Biochemist: Which surface of the target does this antibody Fv cover? The target is a coiled coil domain-containing protein from Rhodobacterales.

Target sequence: MMDKDTYEKKLQAQLDQWQAEIEKLQAQAREATADMQGKYQEQIRELREKRDEMEAQYRKIHAAGADAWQDFKTGADKAWDDMATAMKSAWSRFG

Starting Fv: VH: QVQLQESGPGLVAPSQSLSITCTVSGFSLTDYSVNWVRQPPGKGLEWLGMISLADITQYNSALKSRLSISKDNSKSQVFLKMNSLHTDDTARYYCARTVLLIMDYWGQGTTLTVSS VL: DIVLTQSPASLSASVGETVTITCRASGNIDDKLAWYQQKQGKSPQLLVYYADSLADGVPSRFSGSGSGTQYSLKINSLQPEDFGSYYCQHYNDFPYTFGGGTKLEIK

Predicted complex (target, then binder):
């Protein structure tokens, strides 16, 4: 069973990696044709929304005490799975 | 303990190029992004750009034609290069570690004076 | 680019007073706003992130608030060590930008 500090560091590291992936998609969008730029921007907006939800879950866990943080773990795990799925789909579509 | 240390030439002539090195310790550049920020004397902070843990760079819109940020993960060094210097580029230059897009640790900065 | 407008540009206050500094964004930044303190001759230090979350070690007399395009930093019961400059900074999208700063001086 993972303790709070270890879980938080896992979330933090993954969020930073996903942010770097979003930045790669943004760089690709700037080089894309006009027809494709709208599709990139919609995908990037969706990824940013899911990243924002994951960050909100991180902040809830960070603020929680050692006794209560697991009340938020299910929400954080779901936000993680949603973001991972969206990121894989984005690379399948635009990679 | 997390530390960042900037080093640069101190004094450079106009039209020349700047190269500043940020040497980091206590963390890996494969795990954290680094930002560059400058501050002209008596003035505010200006974001210059960043290099992500995945080597993606982003730049200040007004300066991007003159800026280049790179790094060497194995040497724990990040490099800022700026071409075609003007006297307006006189400033203190900082590097800062970023986690969750937030600059949590800053170097002490190094002063660049651009003067003929 | 998002422009951050801080006010006031400078402020004089006495120890014990409460002050508020504002930061207005030219577009929605979704609470992705940080506040930094810079004491004279020193590097900036993070005070607040995500509009209202205090960085570790920051005294509770500091608080951030706001949403959308309007944000504030409040300092209750000013202490001598609080004098210096304060900057807001957004990180909603690239490029990042700083506000113009607020210089807080002792009266």
């Amino acid at each position: 069973m993972m303790d709070k500090d270890t879980y938080e560091k896992k979330l933090q590291a993954q969020l930073d990696q996903w942010q770097a992936e979003i930045e790669k998609l943004q760089a690709q969008a700037r080089e894309a044709t006009a027809d494709m730029q709208g599709k990139y921007q919609e995908q990037i907006r969706e990824l940013r929304e899911k990243r924002d939800e994951m960050e909100a879950q991180y902040r809830k866990i960070h603020a929680a005490g050692a006794d209560a943080w697991q009340d938020f773990k299910t929400g954080a795990d779901k936000a993680w799975d949603d973001m991972a799925t969206a990121m894989k789909s984005a690379w399948s579509r635009f990679g | 303990q997390v530390q960042l240390q900037e080093s640069g030439p101190g004094l450079v002539a106009p039209s020349q190029s700047l190269s500043i090195t940020c040497t980091v310790s206590g963390f890996s550049l494969t795990d954290y992004s680094v930002n560059w920020v400058r501050q002209p004397p008596g003035k505010g902070l200006e974001w210059l750009g960043m290099i992500s843990l995945a080597d993606i760079t982003q730049y200040n819109s007004a300066l991007k034609s003159r800026l280049s940020i790179s790094k060497d993960n194995s040497k724990s060094q990040v490099f800022l290069k700026m071409n075609s210097l003007h006297t307006d580029d006189t400033a203190r230059y900082y590097c800062a570690r970023t986690v969750l897009l937030i600059m949590d640790y800053w170097g002490q900065g190094t002063t660049l004076t651009v003067s003929s | 680019d998002i422009v951050l407008t801080q006010s006031p540009a400078s402020l004089s206050a006495s120890v014990g007073e409460t002050v508020t500094i504002t930061c207005r964004a030219s577009g929605n930044i979704d609470d992705k706003l940080a506040w930094y303190q810079q004491k004279q001759g020193k590097s900036p230090q993070l005070l607040v992130y995500y509009a209202d979350s205090l960085a570790d070690g920051v005294p509770s007399r500091f608080s951030g608030s706001g949403s959308g395009t309007q944000y504030s930093l409040k300092i209750n019961s000013l202490q001598p060590e609080d004098f210096g400059s304060y900057y807001c900074q957004h990180y909603n999208d690239f490029p990042y930008t700083f506000g113009g700063g607020t210089k807080l001086e002792i009266k």

Structural biologist: A helical face built from two stretches, roughly Gln12 to Arg30 and Arg48 to His62. Every structure and outcome here is computed, with no experiment behind it. I mark binder residues heavy or light; unmarked ones are the target's. Numbering is sequential along each chain.

Biochemist: In the first round, does light p.Tyr50Thr reduce the binder's hold?

Structural biologist: Yes, the predicted hold is greatly reduced. The tyrosine lies against Arg59, and with threonine no reliable binding pose emerges. A short side chain probably cannot replace the ring's broad contact with arginine.

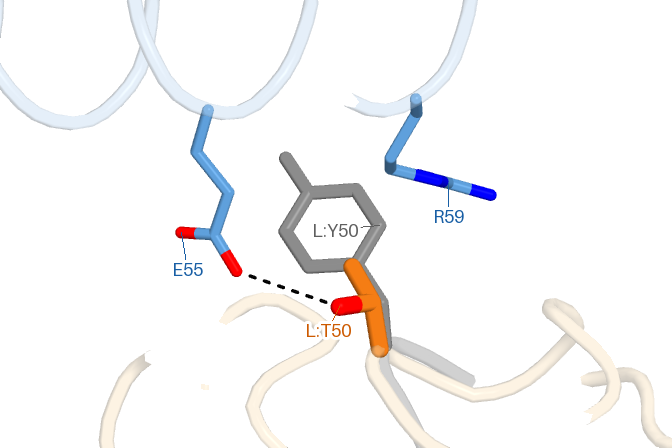
Light p.Tyr50Thr near Glu55 and Arg59, with the old side chain gray, the new one orange and target residues blue. The close-ups each come from a single predicted structure, whose polar contacts are dashed; the description keeps to bonds found in a majority of the models.

Biochemist: Is light p.Ser53Ile stronger or weaker than the running best?

Structural biologist: Far weaker, by prediction. The serine only grazes Arg59, yet isoleucine leaves the docking uncertain. This edge may suit a small polar residue.

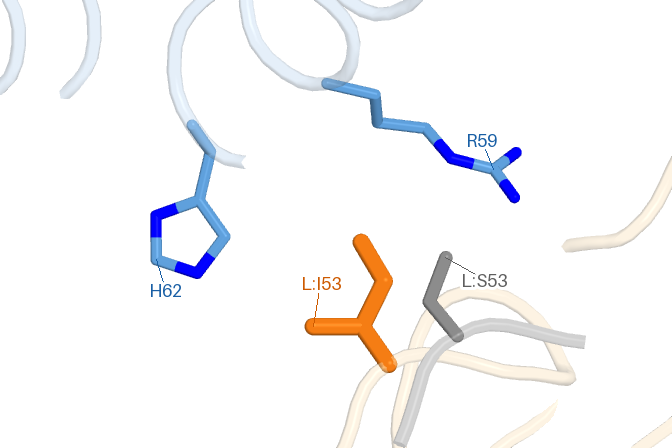
Light p.Ser53Ile near Arg59 and His62.

Biochemist: What does heavy p.Ser52Tyr do to affinity?

Structural biologist: It sharply lowers predicted affinity. Serine sits just within reach of Ala20 and Glu23, while the variant has no dependable pose. The ring is plausibly too large here.

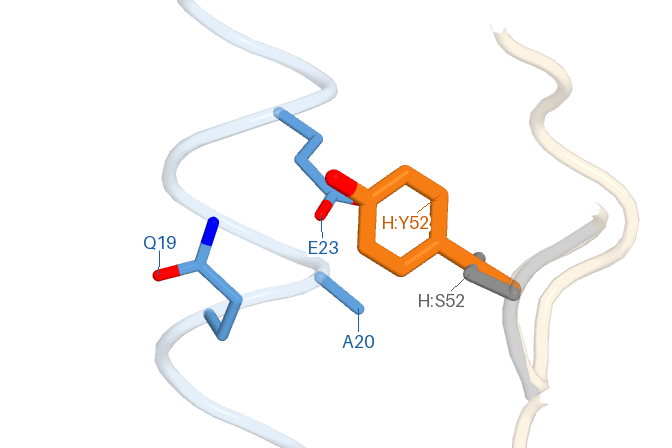
Heavy p.Ser52Tyr laid onto the earlier pose, near Gln19, Ala20 and Glu23.

Biochemist: Does light p.Ser53Ala loosen the hold?

Structural biologist: Yes, the modelled hold weakens. The marginal Arg59 contact gives way to an uncertain placement. Alanine and isoleucine both lack serine's hydroxyl, so it may matter, though the contacts don't show how.

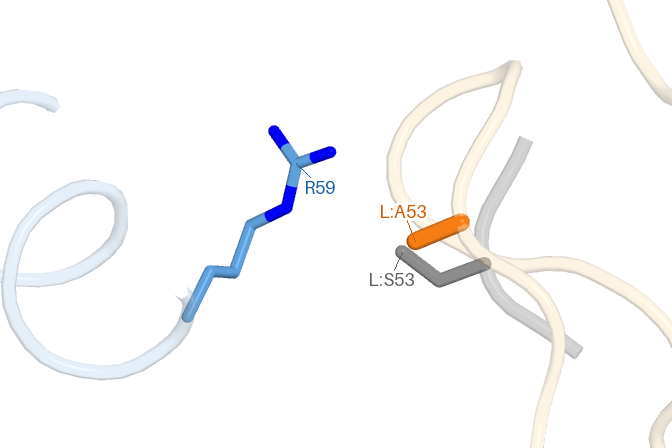
Light p.Ser53Ala near Arg59.

Biochemist: Which describes heavy p.Leu53Phe, stronger or weaker?

Structural biologist: Much weaker, as computed. Leucine rests on Asp16 and Gln17; with phenylalanine the Fv cannot be placed reliably. A rigid ring may fit poorly against this helix.

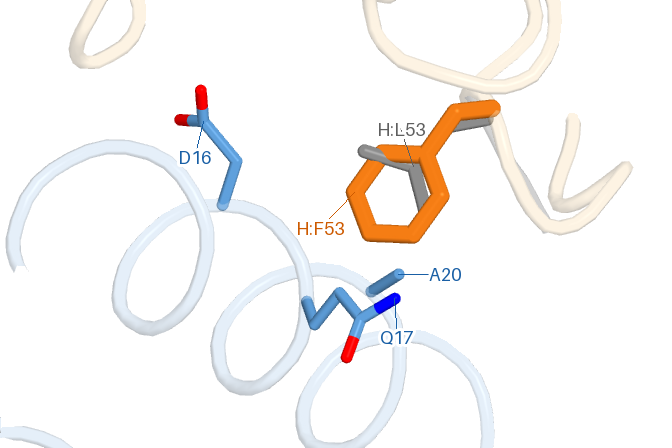
Heavy p.Leu53Phe laid onto the earlier pose, near Asp16, Gln17 and Ala20.

Biochemist: How does heavy p.Ile56Met affect affinity?

Structural biologist: Expected affinity falls steeply. Isoleucine nestles against Glu23 and Lys24, and methionine yields no convincing complex. Perhaps the branched shape covers their aliphatic stems better than a flexible chain.

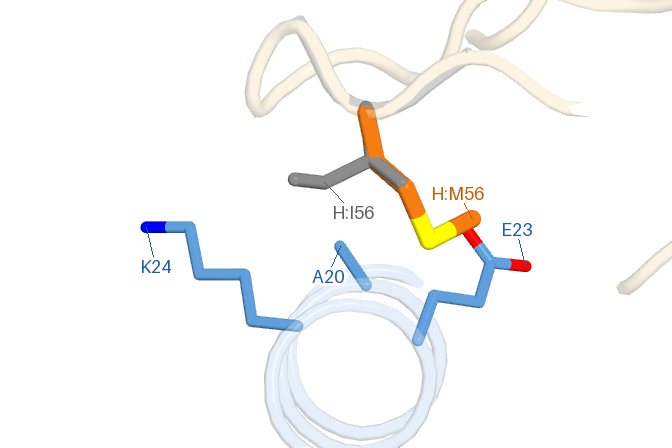
Heavy p.Ile56Met laid onto the earlier pose, near Glu23 and Lys24.

Biochemist: Does heavy p.Tyr32Trp reduce the hold?

Structural biologist: Yes, severely, in the prediction. The tyrosine has no consistent target contact, yet tryptophan leaves the pose unresolved. The contacts don't explain this loss.

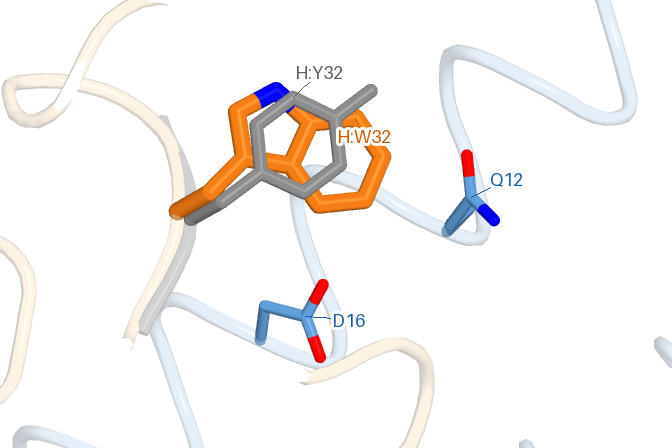
Heavy p.Tyr32Trp laid onto the earlier pose, with Gln12 and Asp16.

Biochemist: Is heavy p.Leu101Arg a stronger binder or a weaker one?

Structural biologist: A far stronger one by prediction, and it becomes the running best. Leucine, in CDR-H3, leans on Gln19. Arginine keeps that contact and reaches the other helical stretch, lying against Arg51 and forming a salt bridge with Glu55. Those gains apparently outweigh having two positive charges close together. Elsewhere, light Tyr49 now meets Arg59, and light Asp56 hydrogen-bonds to His62.

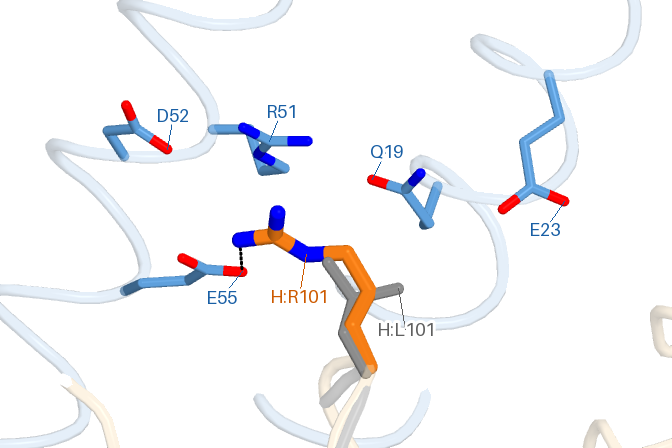
Heavy p.Leu101Arg near Gln19, Arg51 and Glu55.

Biochemist: What does heavy p.Gln58Glu do to affinity?

Structural biologist: It raises predicted affinity, and the change is carried forward. Glutamine hardly reaches Arg30, whereas glutamate forms a salt bridge with it. The two side chains are nearly the same size, so charge is the likely reason.

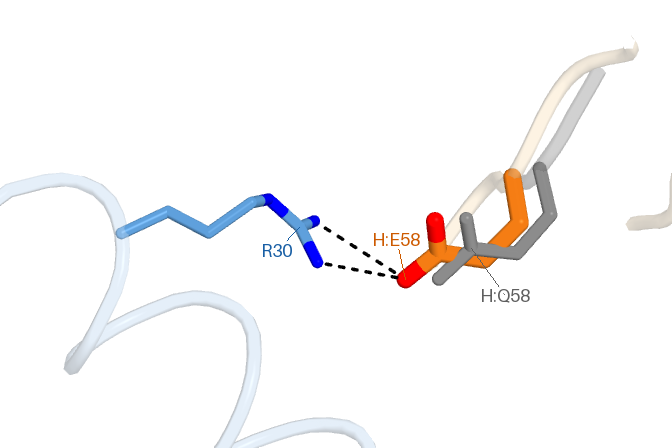
Heavy p.Gln58Glu near Arg30.

Biochemist: Does heavy p.Val99Gln weaken the hold?

Structural biologist: No, the computed hold is about the same, so valine stays. Both residues press against Gln12. Glutamine adds a hydrogen bond to it, and light Tyr50 gains packing and a hydrogen bond with Glu55. The new bonds may only repay the cost of taking polar groups out of water.

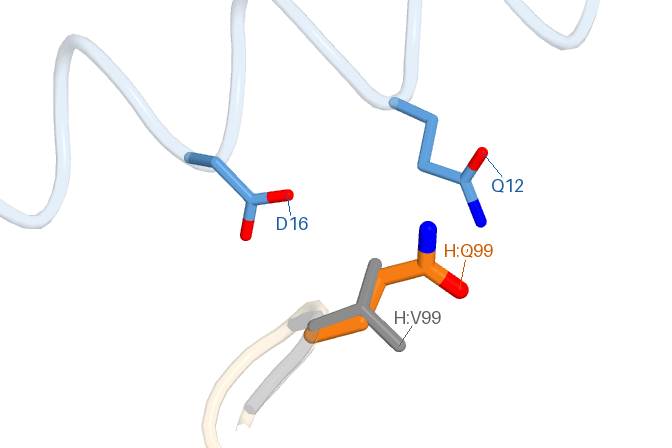
Heavy p.Val99Gln near Gln12 and Asp16.

Biochemist: Is heavy p.Leu53Ile stronger or weaker than the running best?

Structural biologist: Neither; predicted binding is equivalent, and leucine remains. In the running best, leucine touches Asp16 and Ala20. Isoleucine adds Gln17, which also gains a backbone hydrogen bond involving heavy Thr30, but heavy Ile56 loses Glu23. The gains and loss seem to cancel.

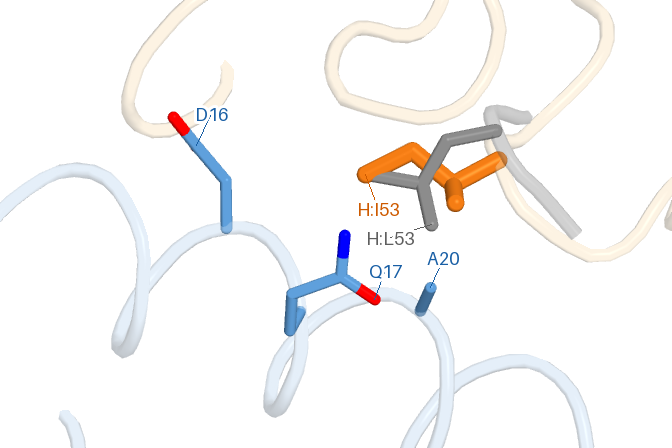
Heavy p.Leu53Ile near Asp16, Gln17 and Ala20.

Biochemist: What happens to affinity with light p.Asp52Leu?

Structural biologist: Nothing meaningful in the model, so the change is dropped. The aspartate only brushes Arg59, and leucine makes no lasting contact. That charge appears to contribute little.

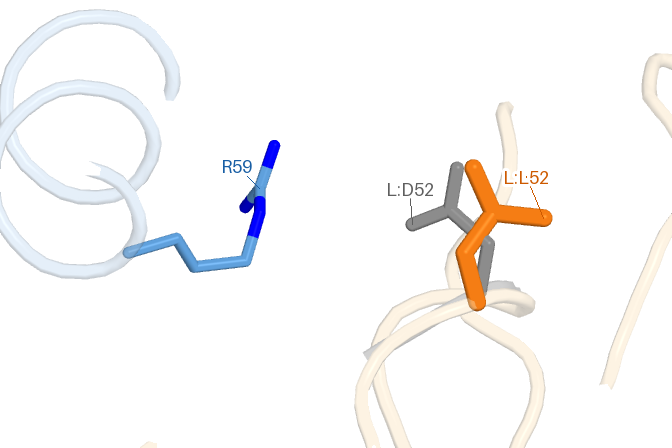
Light p.Asp52Leu with Arg59.

Biochemist: Does heavy p.Arg101Leu reduce the hold?

Structural biologist: Yes, the predicted hold drops drastically, so arginine stays. Restoring leucine removes the side chain that spans Gln19, Arg51 and Glu55, and no trustworthy pose remains. Heavy Glu58 apparently cannot compensate.

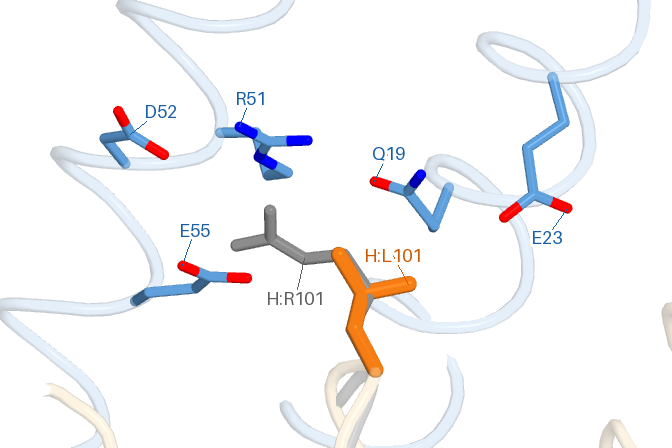
Heavy p.Arg101Leu laid onto the earlier pose, near Gln19, Arg51 and Glu55.

Biochemist: Which describes heavy p.Val99Asp, stronger or weaker?

Structural biologist: Far weaker, as modelled. Aspartate trades valine's packing on Gln12 for a hydrogen bond and puts a negative charge beside Asp16. Neutral glutamine also bonds to Gln12 and is tolerated, which points to repulsion, perhaps compounded by the lost packing.

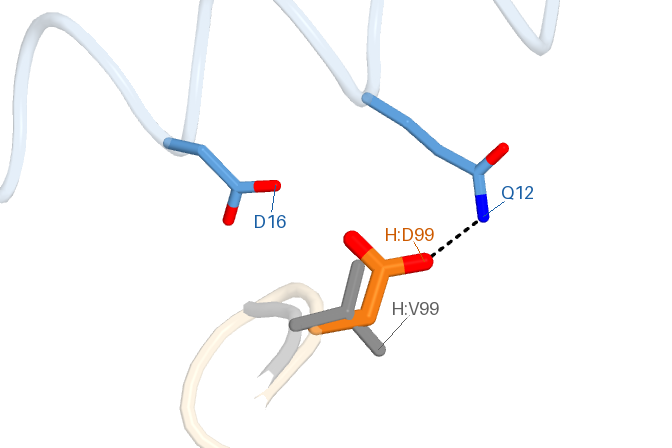
Heavy p.Val99Asp near Gln12 and Asp16.

Biochemist: What does heavy p.Leu53Arg do to affinity?

Structural biologist: It lowers expected affinity. Arginine keeps Ala20 and both touches and hydrogen-bonds to Gln17, but it loses leucine's contact with Asp16 and forms no salt bridge there. A nearby opposite charge guarantees nothing; this position seems to prefer a compact aliphatic residue.

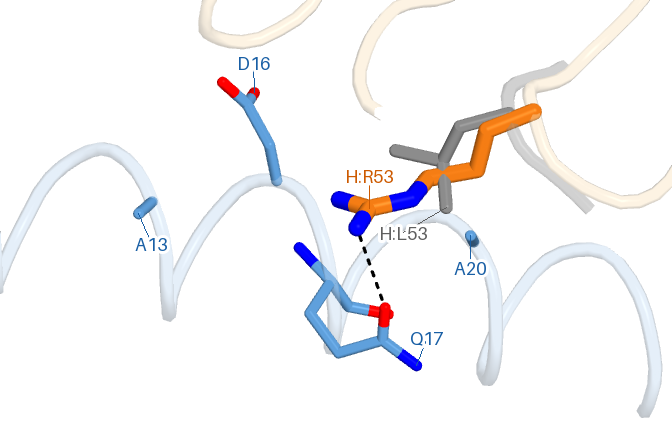
Heavy p.Leu53Arg near Asp16, Gln17 and Ala20.

Biochemist: Does heavy p.Ser52Asn loosen the hold?

Structural biologist: No, the predicted hold becomes firmer, making this the running best. Where serine skims Glu23, asparagine hydrogen-bonds to it and settles against Ala20. Heavy Met50 also comes to rest on Glu23. Asparagine probably supplies the needed reach without tyrosine's bulk.

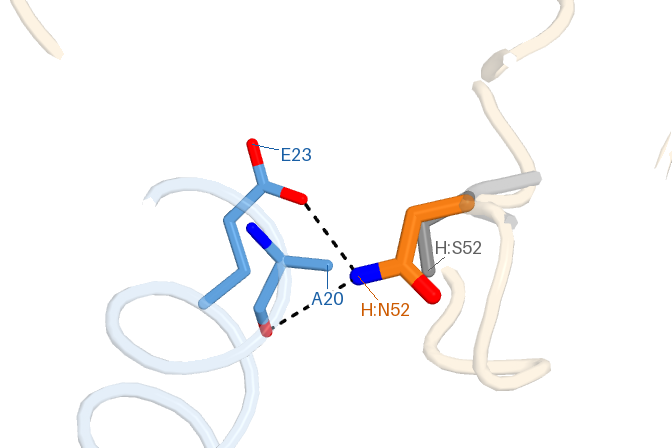
Heavy p.Ser52Asn near Ala20 and Glu23.

Biochemist: Is heavy p.Ile56Pro stronger or weaker?

Structural biologist: Weaker, by computation. Proline retains Lys24 but gives up Glu23, and heavy Met50 loses Glu23 too. Together with the methionine result, this suggests that isoleucine's particular shape matters.

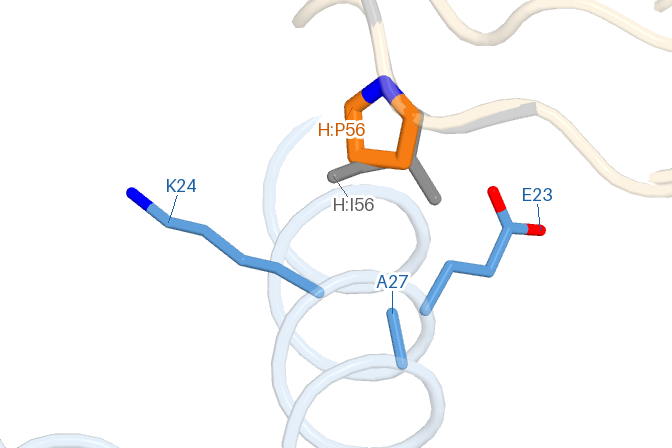
Heavy p.Ile56Pro near Glu23, Lys24 and Ala27.

Biochemist: How does heavy p.Leu100Phe affect affinity?

Structural biologist: Predicted affinity holds steady, and leucine is kept. Either residue fits against Gln12, Leu15 and Tyr58 and preserves a backbone hydrogen bond with Asp16. The patch seems to accept the larger hydrophobic group without rewarding it.

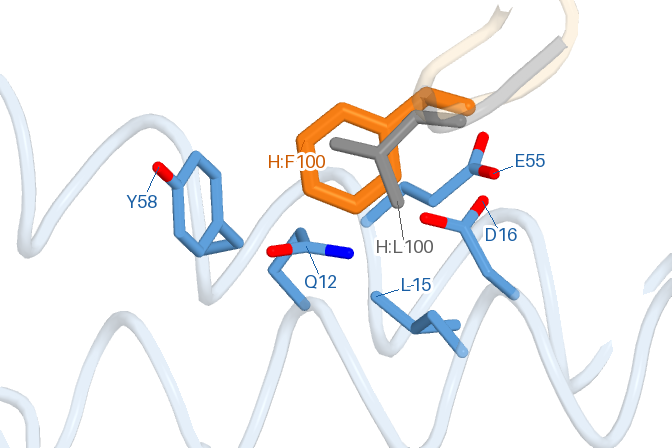
Heavy p.Leu100Phe near Gln12, Leu15, Asp16 and Tyr58.

Biochemist: Which design is best overall?

Structural biologist: The one carrying heavy p.Ser52Asn/p.Gln58Glu/p.Leu101Arg, with the light chain unchanged. It is predicted to bind far better than the start, and its interface is modelled with confidence.

Final Fv: VH: QVQLQESGPGLVAPSQSLSITCTVSGFSLTDYSVNWVRQPPGKGLEWLGMINLADITEYNSALKSRLSISKDNSKSQVFLKMNSLHTDDTARYYCARTVLRIMDYWGQGTTLTVSS VL: DIVLTQSPASLSASVGETVTITCRASGNIDDKLAWYQQKQGKSPQLLVYYADSLADGVPSRFSGSGSGTQYSLKINSLQPEDFGSYYCQHYNDFPYTFGGGTKLEIK

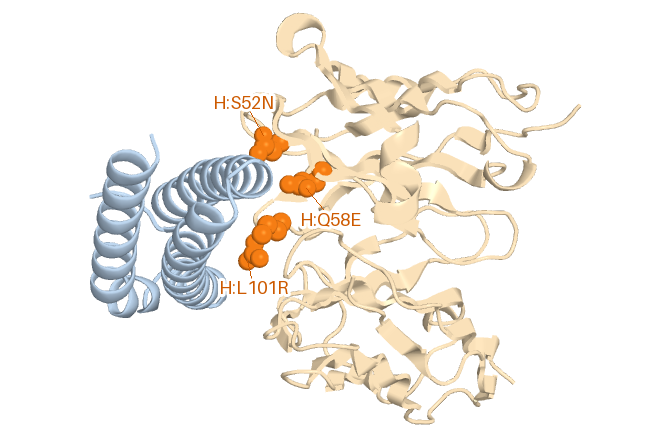
The whole final complex, with the target pale blue, the binder pale orange and side chains that differ from the start as orange spheres.

Biochemist: So what does this target want from a binder?

Structural biologist: Above all, the predictions favor arginine at heavy 101, reaching from Gln19 to Glu55. They also favor glutamate at heavy 58 opposite Arg30, and asparagine at heavy 52 bonding to Glu23.

Around these polar contacts, they favor well-fitted packing: leucine or isoleucine at heavy 53, isoleucine at heavy 56, neutral valine or glutamine at heavy 99, and leucine or phenylalanine at heavy 100. Light Tyr50 against Arg59 and light Ser53 are best retained. Light Lys32 pairs with the target's Asp52 and light Asn92 bonds to Arg48, although no round tests either.

They disfavor negative charge at heavy 99 beside Asp16, arginine at heavy 53 and proline at heavy 56. They also disfavor aromatic rings at heavy 52 and 53, methionine at heavy 56 and tryptophan at heavy 32, though those changes are assessed only in the starting design.